# Side-chain replacements in a minibinder against a C4-type zinc ribbon domain-containing protein

Target, a C4-type zinc ribbon domain-containing protein from Bacteroidota: MTVQKSYSVEDKLKALFNVQAFDSKLDKLRAVRGELPLEVSDLEDEITGLDTRIQNIENEIDELKEKIRVNNQKIVDSNSLIKKYSEQLNNVKNNREYEALNKEVELQGLEILAAEKRINDSNKIIEEKNMMIETVKGALENRSSDLEHKKSELTEIVAETEKEEEILLKERLEVEKHVDEKLLKAYDRIRNNVKNGIAIAPVLRSSCGGCFAKLPPQLEADIRSYKKIVICEHCGRVLVDAKLAGIAEEEIVEEEKPKLRRRLGAKKEEE

Starting design, a 75-residue minibinder: GDDDDDDEKKIKKKFIKKFMGKIIDMIGTTEQRIIEAEPNADTPEGIERLKQLLETLIALYETLIFLLQQLAALN

The two are predicted to dock like this:
Amino acid sequence: MTVQKSYSVEDKLKALFNVQAFDSKLDKLRAVRGELPLEVSDLEDEITGLDTRIQNIENEIDELKEKIRVNNQKIVDSNSLIKKYSEQLNNVKNNREYEALNKEVELQGLEILAAEKRINDSNKIIEEKNMMIETVKGALENRSSDLEHKKSELTEIVAETEKEEEILLKERLEVEKHVDEKLLKAYDRIRNNVKNGIAIAPVLRSSCGGCFAKLPPQLEADIRSYKKIVICEHCGRVLVDAKLAGIAEEEIVEEEKPKLRRRLGAKKEEE
Amino acid sequence: GDDDDDDEKKIKKKFIKKFMGKIIDMIGTTEQRIIEAEPNADTPEGIERLKQLLETLIALYETLIFLLQQLAALN
Repeated sequence: MTVQKSYSVEDKLKALFNVQAFDSKLDKLRAVRGELPLEVSDLEDEITGLDTRIQNIENEIDELKEKIRVNNQKIVDSNSLIKKYSEQLNNVKNNREYEALNKEVELQGLEILAAEKRINDSNKIIEEKNMMIETVKGALENRSSDLEHKKSELTEIVAETEKEEEILLKERLEVEKHVDEKLLKAYDRIRNNVKNGIAIAPVLRSSCGGCFAKLPPQLEADIRSYKKIVICEHCGRVLVDAKLAGIAEEEIVEEEKPKLRRRLGAKKEEE
Repeated sequence: GDDDDDDEKKIKKKFIKKFMGKIIDMIGTTEQRIIEAEPNADTPEGIERLKQLLETLIALYETLIFLLQQLAALN
């Protein structure tokens, strides 16, 4: 059974502003946690790209080795043909047949020389590609080490932010007990429809603190009176007096602590 | 030999000598490539290239020796 207490408009607005303050802190905390996986994902993509590059170079080397095997076989076949043609000289009956055999020997000799050149050229390319693989493997090892380090840092930051999130949610739950269910639902609806997370806006310099539209002087008087809940006609946010916003912020101010430092983003600066 | 046999032998000798000339040219080119390949025969690929060149040289010399025997048999 929920004990229902009648709260003033001022008390309700103060509680809502405090709920919003906790929700804003939660959003900032979640944003920090959401940004860290992008660096890990970028490194994973880079590593995948390096692995693919190595595989492509290895495939190119395999093609060159096959080309070498084919050309070695051509040399063997050509030498066999030259020997065969030399043996056939005993069976030749006329000048036309002799000239054909001599032409064939010339052609096979040229094939041997061309095939040997292709083998030599292919071997030089293989040597170059093997050196390329060693360079890419070095880069792969370096990026893999970077990834492991960043994953460890991510795990630490996630653990720290989960503890802080739990504390903030508990505190939010206590403050929200002072706000009726209808008003809290209205707050949630407004907050989900605004991009900056401000559903309860202080009046600043005669303007809405959320959309910065100028407010009529009578509306400012109504806000300061706390007789009713006042809505910004331009953006739909709930308006509160700046003094109330300052008091509410003081009640939820946390001590400055040396915590939640982004070691992943902190780098040694060269001056 | 008869006149027809002598003409046939003369023609055959001519083409054997032409064939031998082509083999000798190929031997020379192969020997030059072996000389060029020897300084770099400290890798598996360089050793395989040198092996193939030597096998080709041996095959060419065997053919040349066969042709010399054929030429001698026509005398």

The site is a long helical surface. The binder's first helix lies along target residues Tyr98, Asn102, Val105 and Leu113, while its second reaches from Asn120 and Glu116 past Asn79 to Ser86 and Asn90. All structures and binding effects described here are computed, not measured. Each round modifies the incumbent, the best design so far.

## Round 1: K12I/K18R/K22H/F66I

Binder Lys12 rests against target Tyr98, Lys18 and Lys22 form salt bridges with Glu99 and Glu106 respectively, and Phe66 covers Ser86 and Glu87. Predicted binding deteriorates sharply after these replacements, and the starting design remains the incumbent. The variant has no reliable placement on the target, so the responsible replacement cannot be identified.

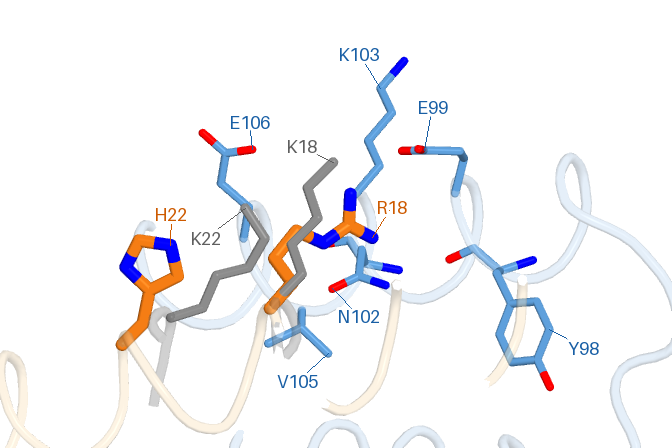
K22H and K18R, overlaid on the incumbent's pose near target Glu99, Asn102 and Glu106, with old side chains gray, new ones orange and target residues blue. Each close-up shows one of several predicted models, with close polar atoms joined by dashes; the description keeps to bonds found in a majority of the models.

## Round 2: Q52H

Binder Gln52 only grazes target Asn72. The Q52H variant shows greatly reduced predicted binding and is discarded. Its position on the target is uncertain, and so marginal an original contact does not explain the loss.

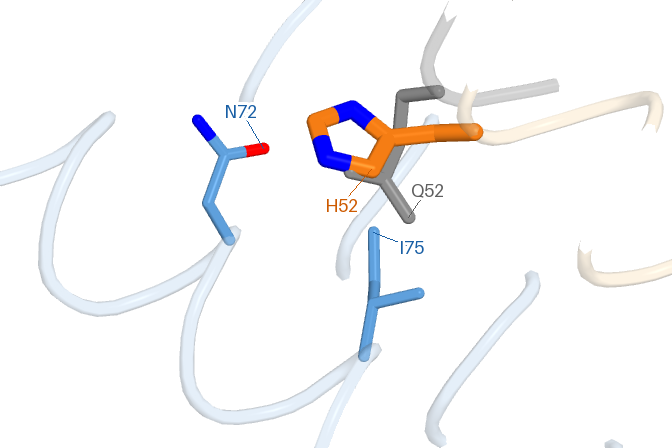
Q52H beside target Asn72 and Ile75.

## Round 3: F15L/I23V/R33S/R49Q

Binder Phe15 contacts target Asn95, Tyr98 and Glu99, and Ile23 brushes Ile82 and Val105. Arg33 and Arg49 both pair with Glu116, and hydrogen-bond to the Leu113 backbone and Asn120 respectively. Following these replacements, the modelled complex shows impaired binding, and the incumbent stands. No dependable pose emerges. Removing both partners of Glu116 may contribute, as may shrinking the nonpolar side chains.

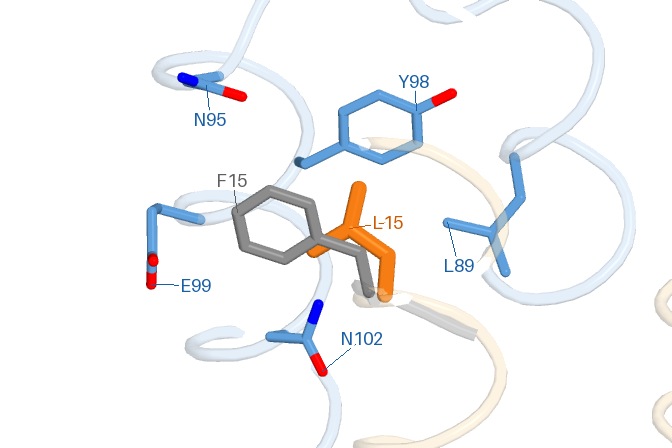
F15L, overlaid on the incumbent's pose, with target Asn95, Tyr98 and Glu99.

## Round 4: T63I

Binder Thr63 lies in slight contact with target Ile82, Lys83 and Ser86. The computed effect of T63I is strongly unfavorable, and it is dropped. The variant cannot be placed with confidence, though one possibility is that a larger side chain fits poorly here.

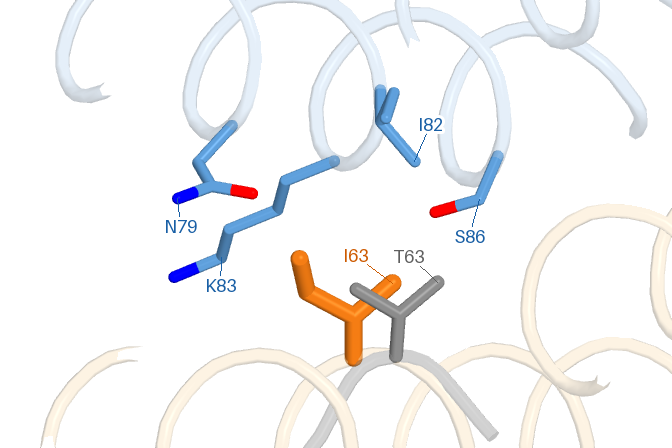
T63I, overlaid on the incumbent's pose, with target Ile82, Lys83 and Ser86.

## Round 5: I23K

Binder Ile23, in the first helix, lightly touches target Ile82 and Val105. Predicted binding strength for I23K is far lower than for the incumbent, which is retained. The pose is unresolved, but a charge beside two nonpolar residues would plausibly be costly to bury.

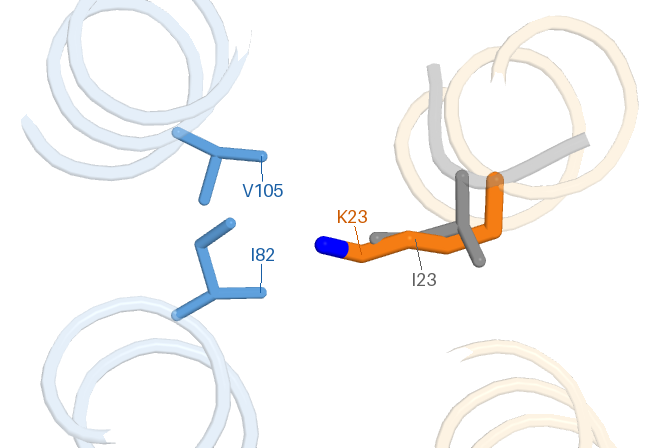
I23K, overlaid on the incumbent's pose, with target Ile82 and Val105.

## Round 6: I11F/I23V/T29F/F66K

Binder Ile11 meets target Tyr98, Ile23 borders Ile82 and Val105, Thr29 touches Leu113, and Phe66 lies over Ser86 and Glu87. With these replacements introduced, predicted affinity falls, and none is kept. Without a trustworthy pose, the effect of the added rings cannot be separated from that of the other changes.

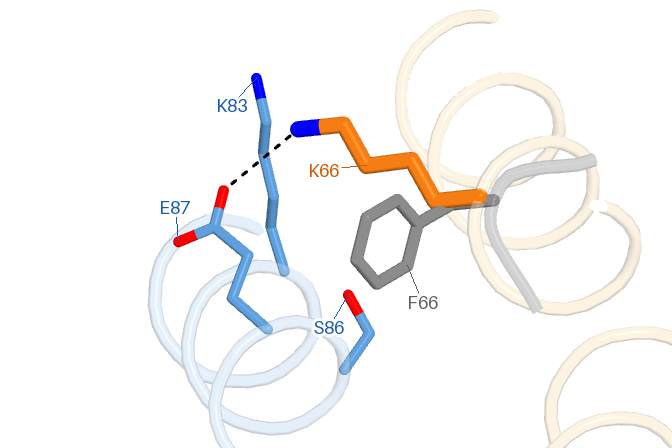
F66K beside target Lys83, Ser86 and Glu87.

## Round 7: R33W

Binder Arg33 lies against target Leu113, hydrogen-bonds to its backbone and forms a salt bridge with Glu116. Modelled binding deteriorates severely after R33W, so arginine stays. No convincing complex is obtained. Tryptophan gives up the salt bridge, and its broad double ring may be too bulky to find compensating contacts.

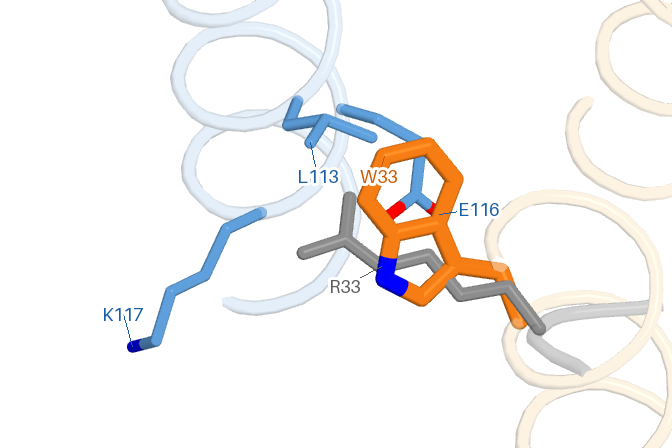
R33W, overlaid on the incumbent's pose, with target Leu113, Glu116 and Lys117.

## Round 8: F19Y/M26H/L53F/T63E

Binder Phe19 sits among target Tyr85, Ser86, Leu89 and Val105, and Met26 contacts Ile82 and Gly109. Leu53 meets Glu116, while Thr63 skims Ile82, Lys83 and Ser86. The variant shows much weaker predicted binding and is set aside. Its pose is uncertain. Added polarity at positions 19 and 26 may suit their largely nonpolar surroundings poorly, although neither change is isolated.

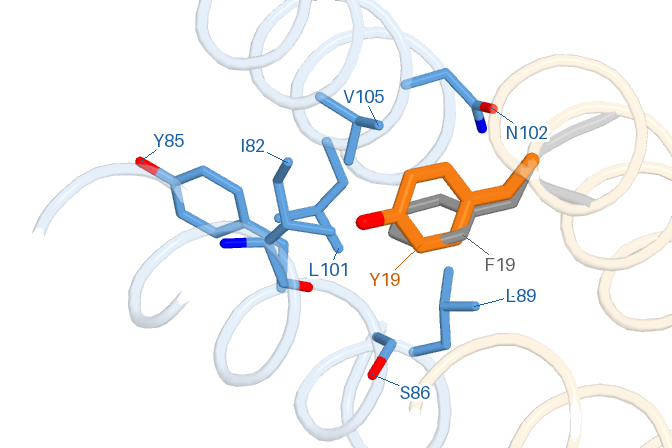
F19Y, overlaid on the incumbent's pose, with target Tyr85, Ser86, Leu89 and Val105.

## Round 9: K12L/K22R/F66H/L67Y

Binder Lys12 contacts target Tyr98, Lys22 spans Asn102, Val105 and Glu106, and Phe66 and Leu67 both meet Ser86. Following these replacements, the complex shows heavily impaired predicted binding, leaving the incumbent unchanged. No reliable pose reveals why. Every variant altering Phe66 has fared worse, but always with other replacements present.

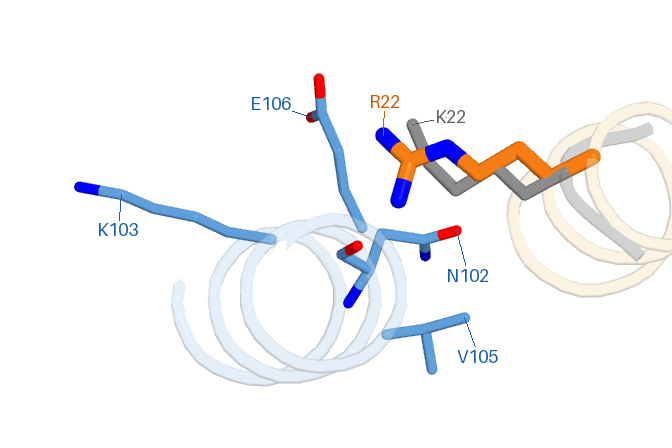
K22R, overlaid on the incumbent's pose, with target Asn102, Val105 and Glu106.

## Round 10: Q52E

Binder Gln52 sits at the edge of the interface, just reaching target Asn72. The predicted effect of Q52E is unfavorable, and glutamine is retained. The replacement adds a negative charge with little change in shape, but the doubtful pose offers no contact to account for the result.

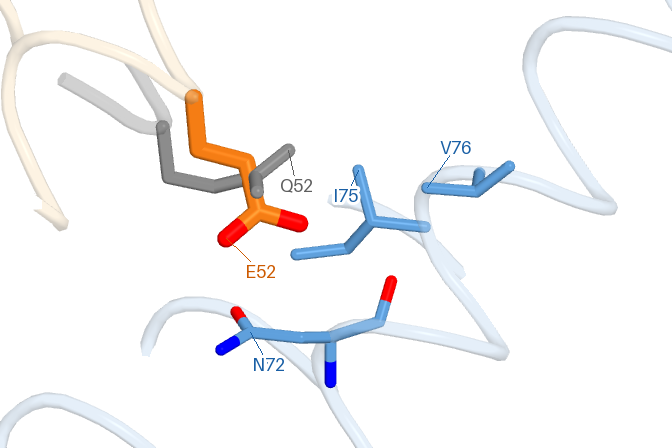
Q52E beside target Asn72, Ile75 and Val76.

## Round 11: F19M

Binder Phe19 presses against target Tyr85, Ser86, Leu89 and Val105, with a backbone hydrogen bond to Asn102. Predicted binding strength for F19M is far higher than for the starting design, and the variant becomes the incumbent.

Met19 keeps the hydrogen bond and the contacts with Ser86, Leu89 and Val105. It leaves Tyr85 and gains packing against Leu101 and Asn102. A flexible nonpolar chain probably follows this surface better than a rigid ring, which would also fit the loss in the variant carrying Tyr19.

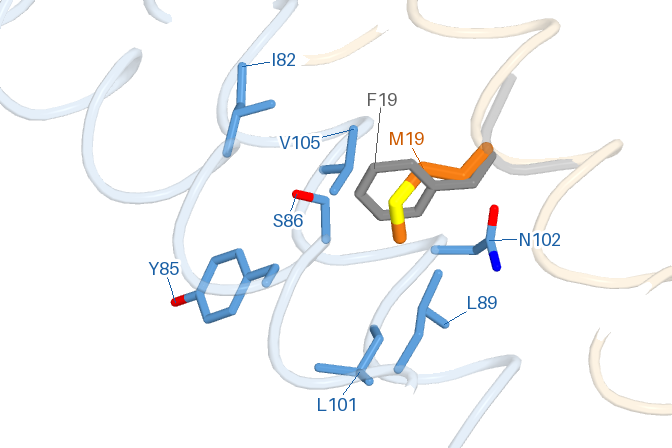
F19M among target Tyr85, Ser86, Leu89, Leu101, Asn102 and Val105.

## Round 12: N40K

Binder Asn40 lies in the loop between the helices and makes no persistent target contact. With N40K introduced, computed affinity falls steeply, and the F19M design remains the incumbent. Lys40 also lacks a steady contact, but the pose shifts and binder Arg49 loses its hydrogen bond to target Asn120. The effect is presumably indirect, perhaps through the loop's influence on helix placement.

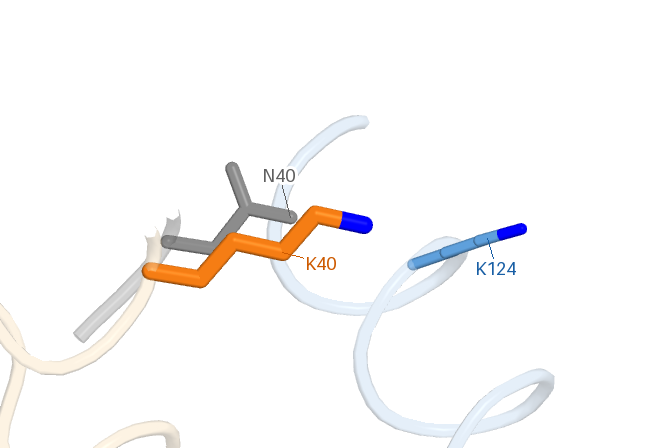
N40K with target Lys124.

## Round 13: D6P

Binder Asp6, near the start of the first helix, has no lasting contact with the target. Predicted binding remains comparable after D6P, which is not carried forward. Pro6 likewise stays clear of the target, and proline is probably tolerated because it disturbs a helix little near its beginning.

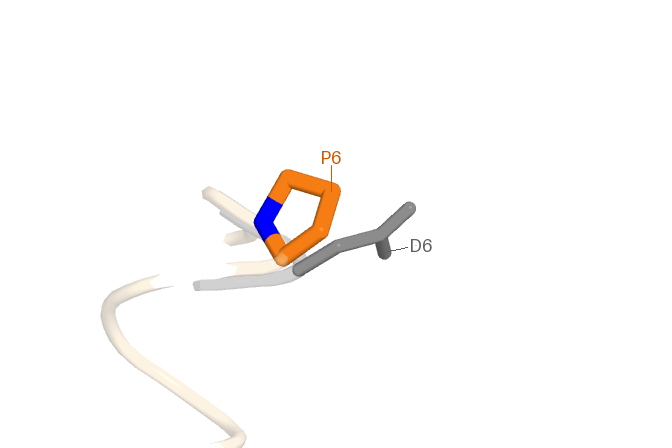
D6P, with no target residue close enough to be drawn.

## Round 14: K22Q/R33F/Q52H/T56N

In the incumbent, binder Lys22 touches target Asn102 and pairs with Glu106, while Arg33 engages Leu113 and Glu116. Gln52 now rests on Ile75, and Thr56 hydrogen-bonds to Asn79. The variant shows improved predicted binding and becomes the incumbent.

Gln22 exchanges its salt bridge for hydrogen bonds to the side chain and backbone of target Asn102, and touches Val105. Phe33 lies against Leu113, Glu116 and Lys117, where a single ring may fit better than tryptophan. His52 meets Asn72, while Asn56 contacts Ile75 and hydrogen-bonds to Glu116. Elsewhere, binder Met26 gains Val105, and Arg49 gains Ile119 and a hydrogen bond to the Glu116 backbone. Binder Met19 loses its contacts with Asn102, as does Thr29 with Leu113.

The new hydrogen bonds may offset the lost salt bridges, but no replacement can be credited individually. Q52H alone was strongly unfavorable in the starting design, so its effect may depend on context or be outweighed here.

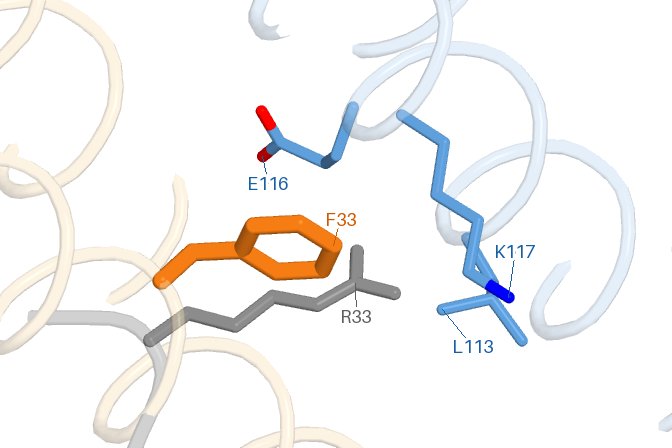
R33F beside target Leu113, Glu116 and Lys117.

## The resulting design

The best design overall carries F19M/K22Q/R33F/Q52H/T56N. It has a confidently modelled interface and is predicted to bind far better than the starting design.

Final sequence: GDDDDDDEKKIKKKFIKKMMGQIIDMIGTTEQFIIEAEPNADTPEGIERLKHLLENLIALYETLIFLLQQLAALN

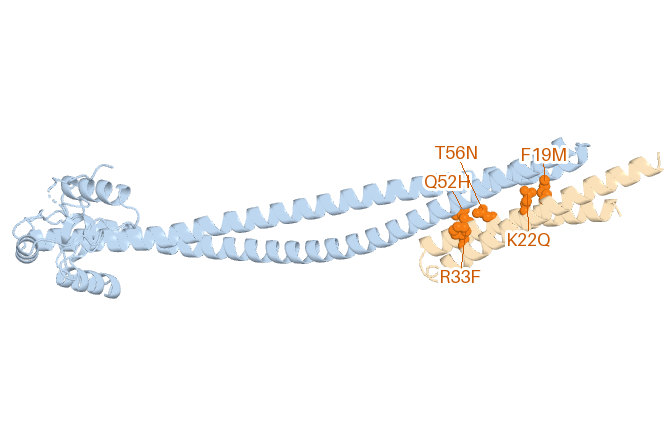
The whole final complex, with the target pale blue, the binder pale orange and side chains differing from the start as orange spheres.

## What the target asks of a binder

The predictions favor nonpolar side chains along the binder's first helix. The clearest preference is for flexible methionine at position 19, against target Leu89, Leu101 and Val105. It is flanked by Ile11 and Phe15 at target Tyr98 and Met26 at Ile82, while Phe66 and Leu67 of the second helix cover Ser86. These supporting residues were never tested singly.

The favored polar contacts pair binder Gln22 with target Asn102, Arg49 and Asn56 with Glu116, and Lys12 and Gln70 with Asn90. Phenylalanine at position 33, beside target Leu113, and histidine at 52 are supported only in combination.

Tested alone, lysine at binder position 23 or 40, tryptophan at 33, isoleucine at 63, and glutamate or histidine at 52 all weaken predicted binding. The models therefore favor keeping charge away from the nonpolar patch, limiting bulk at positions 33 and 63, and treating even the connecting loop with caution.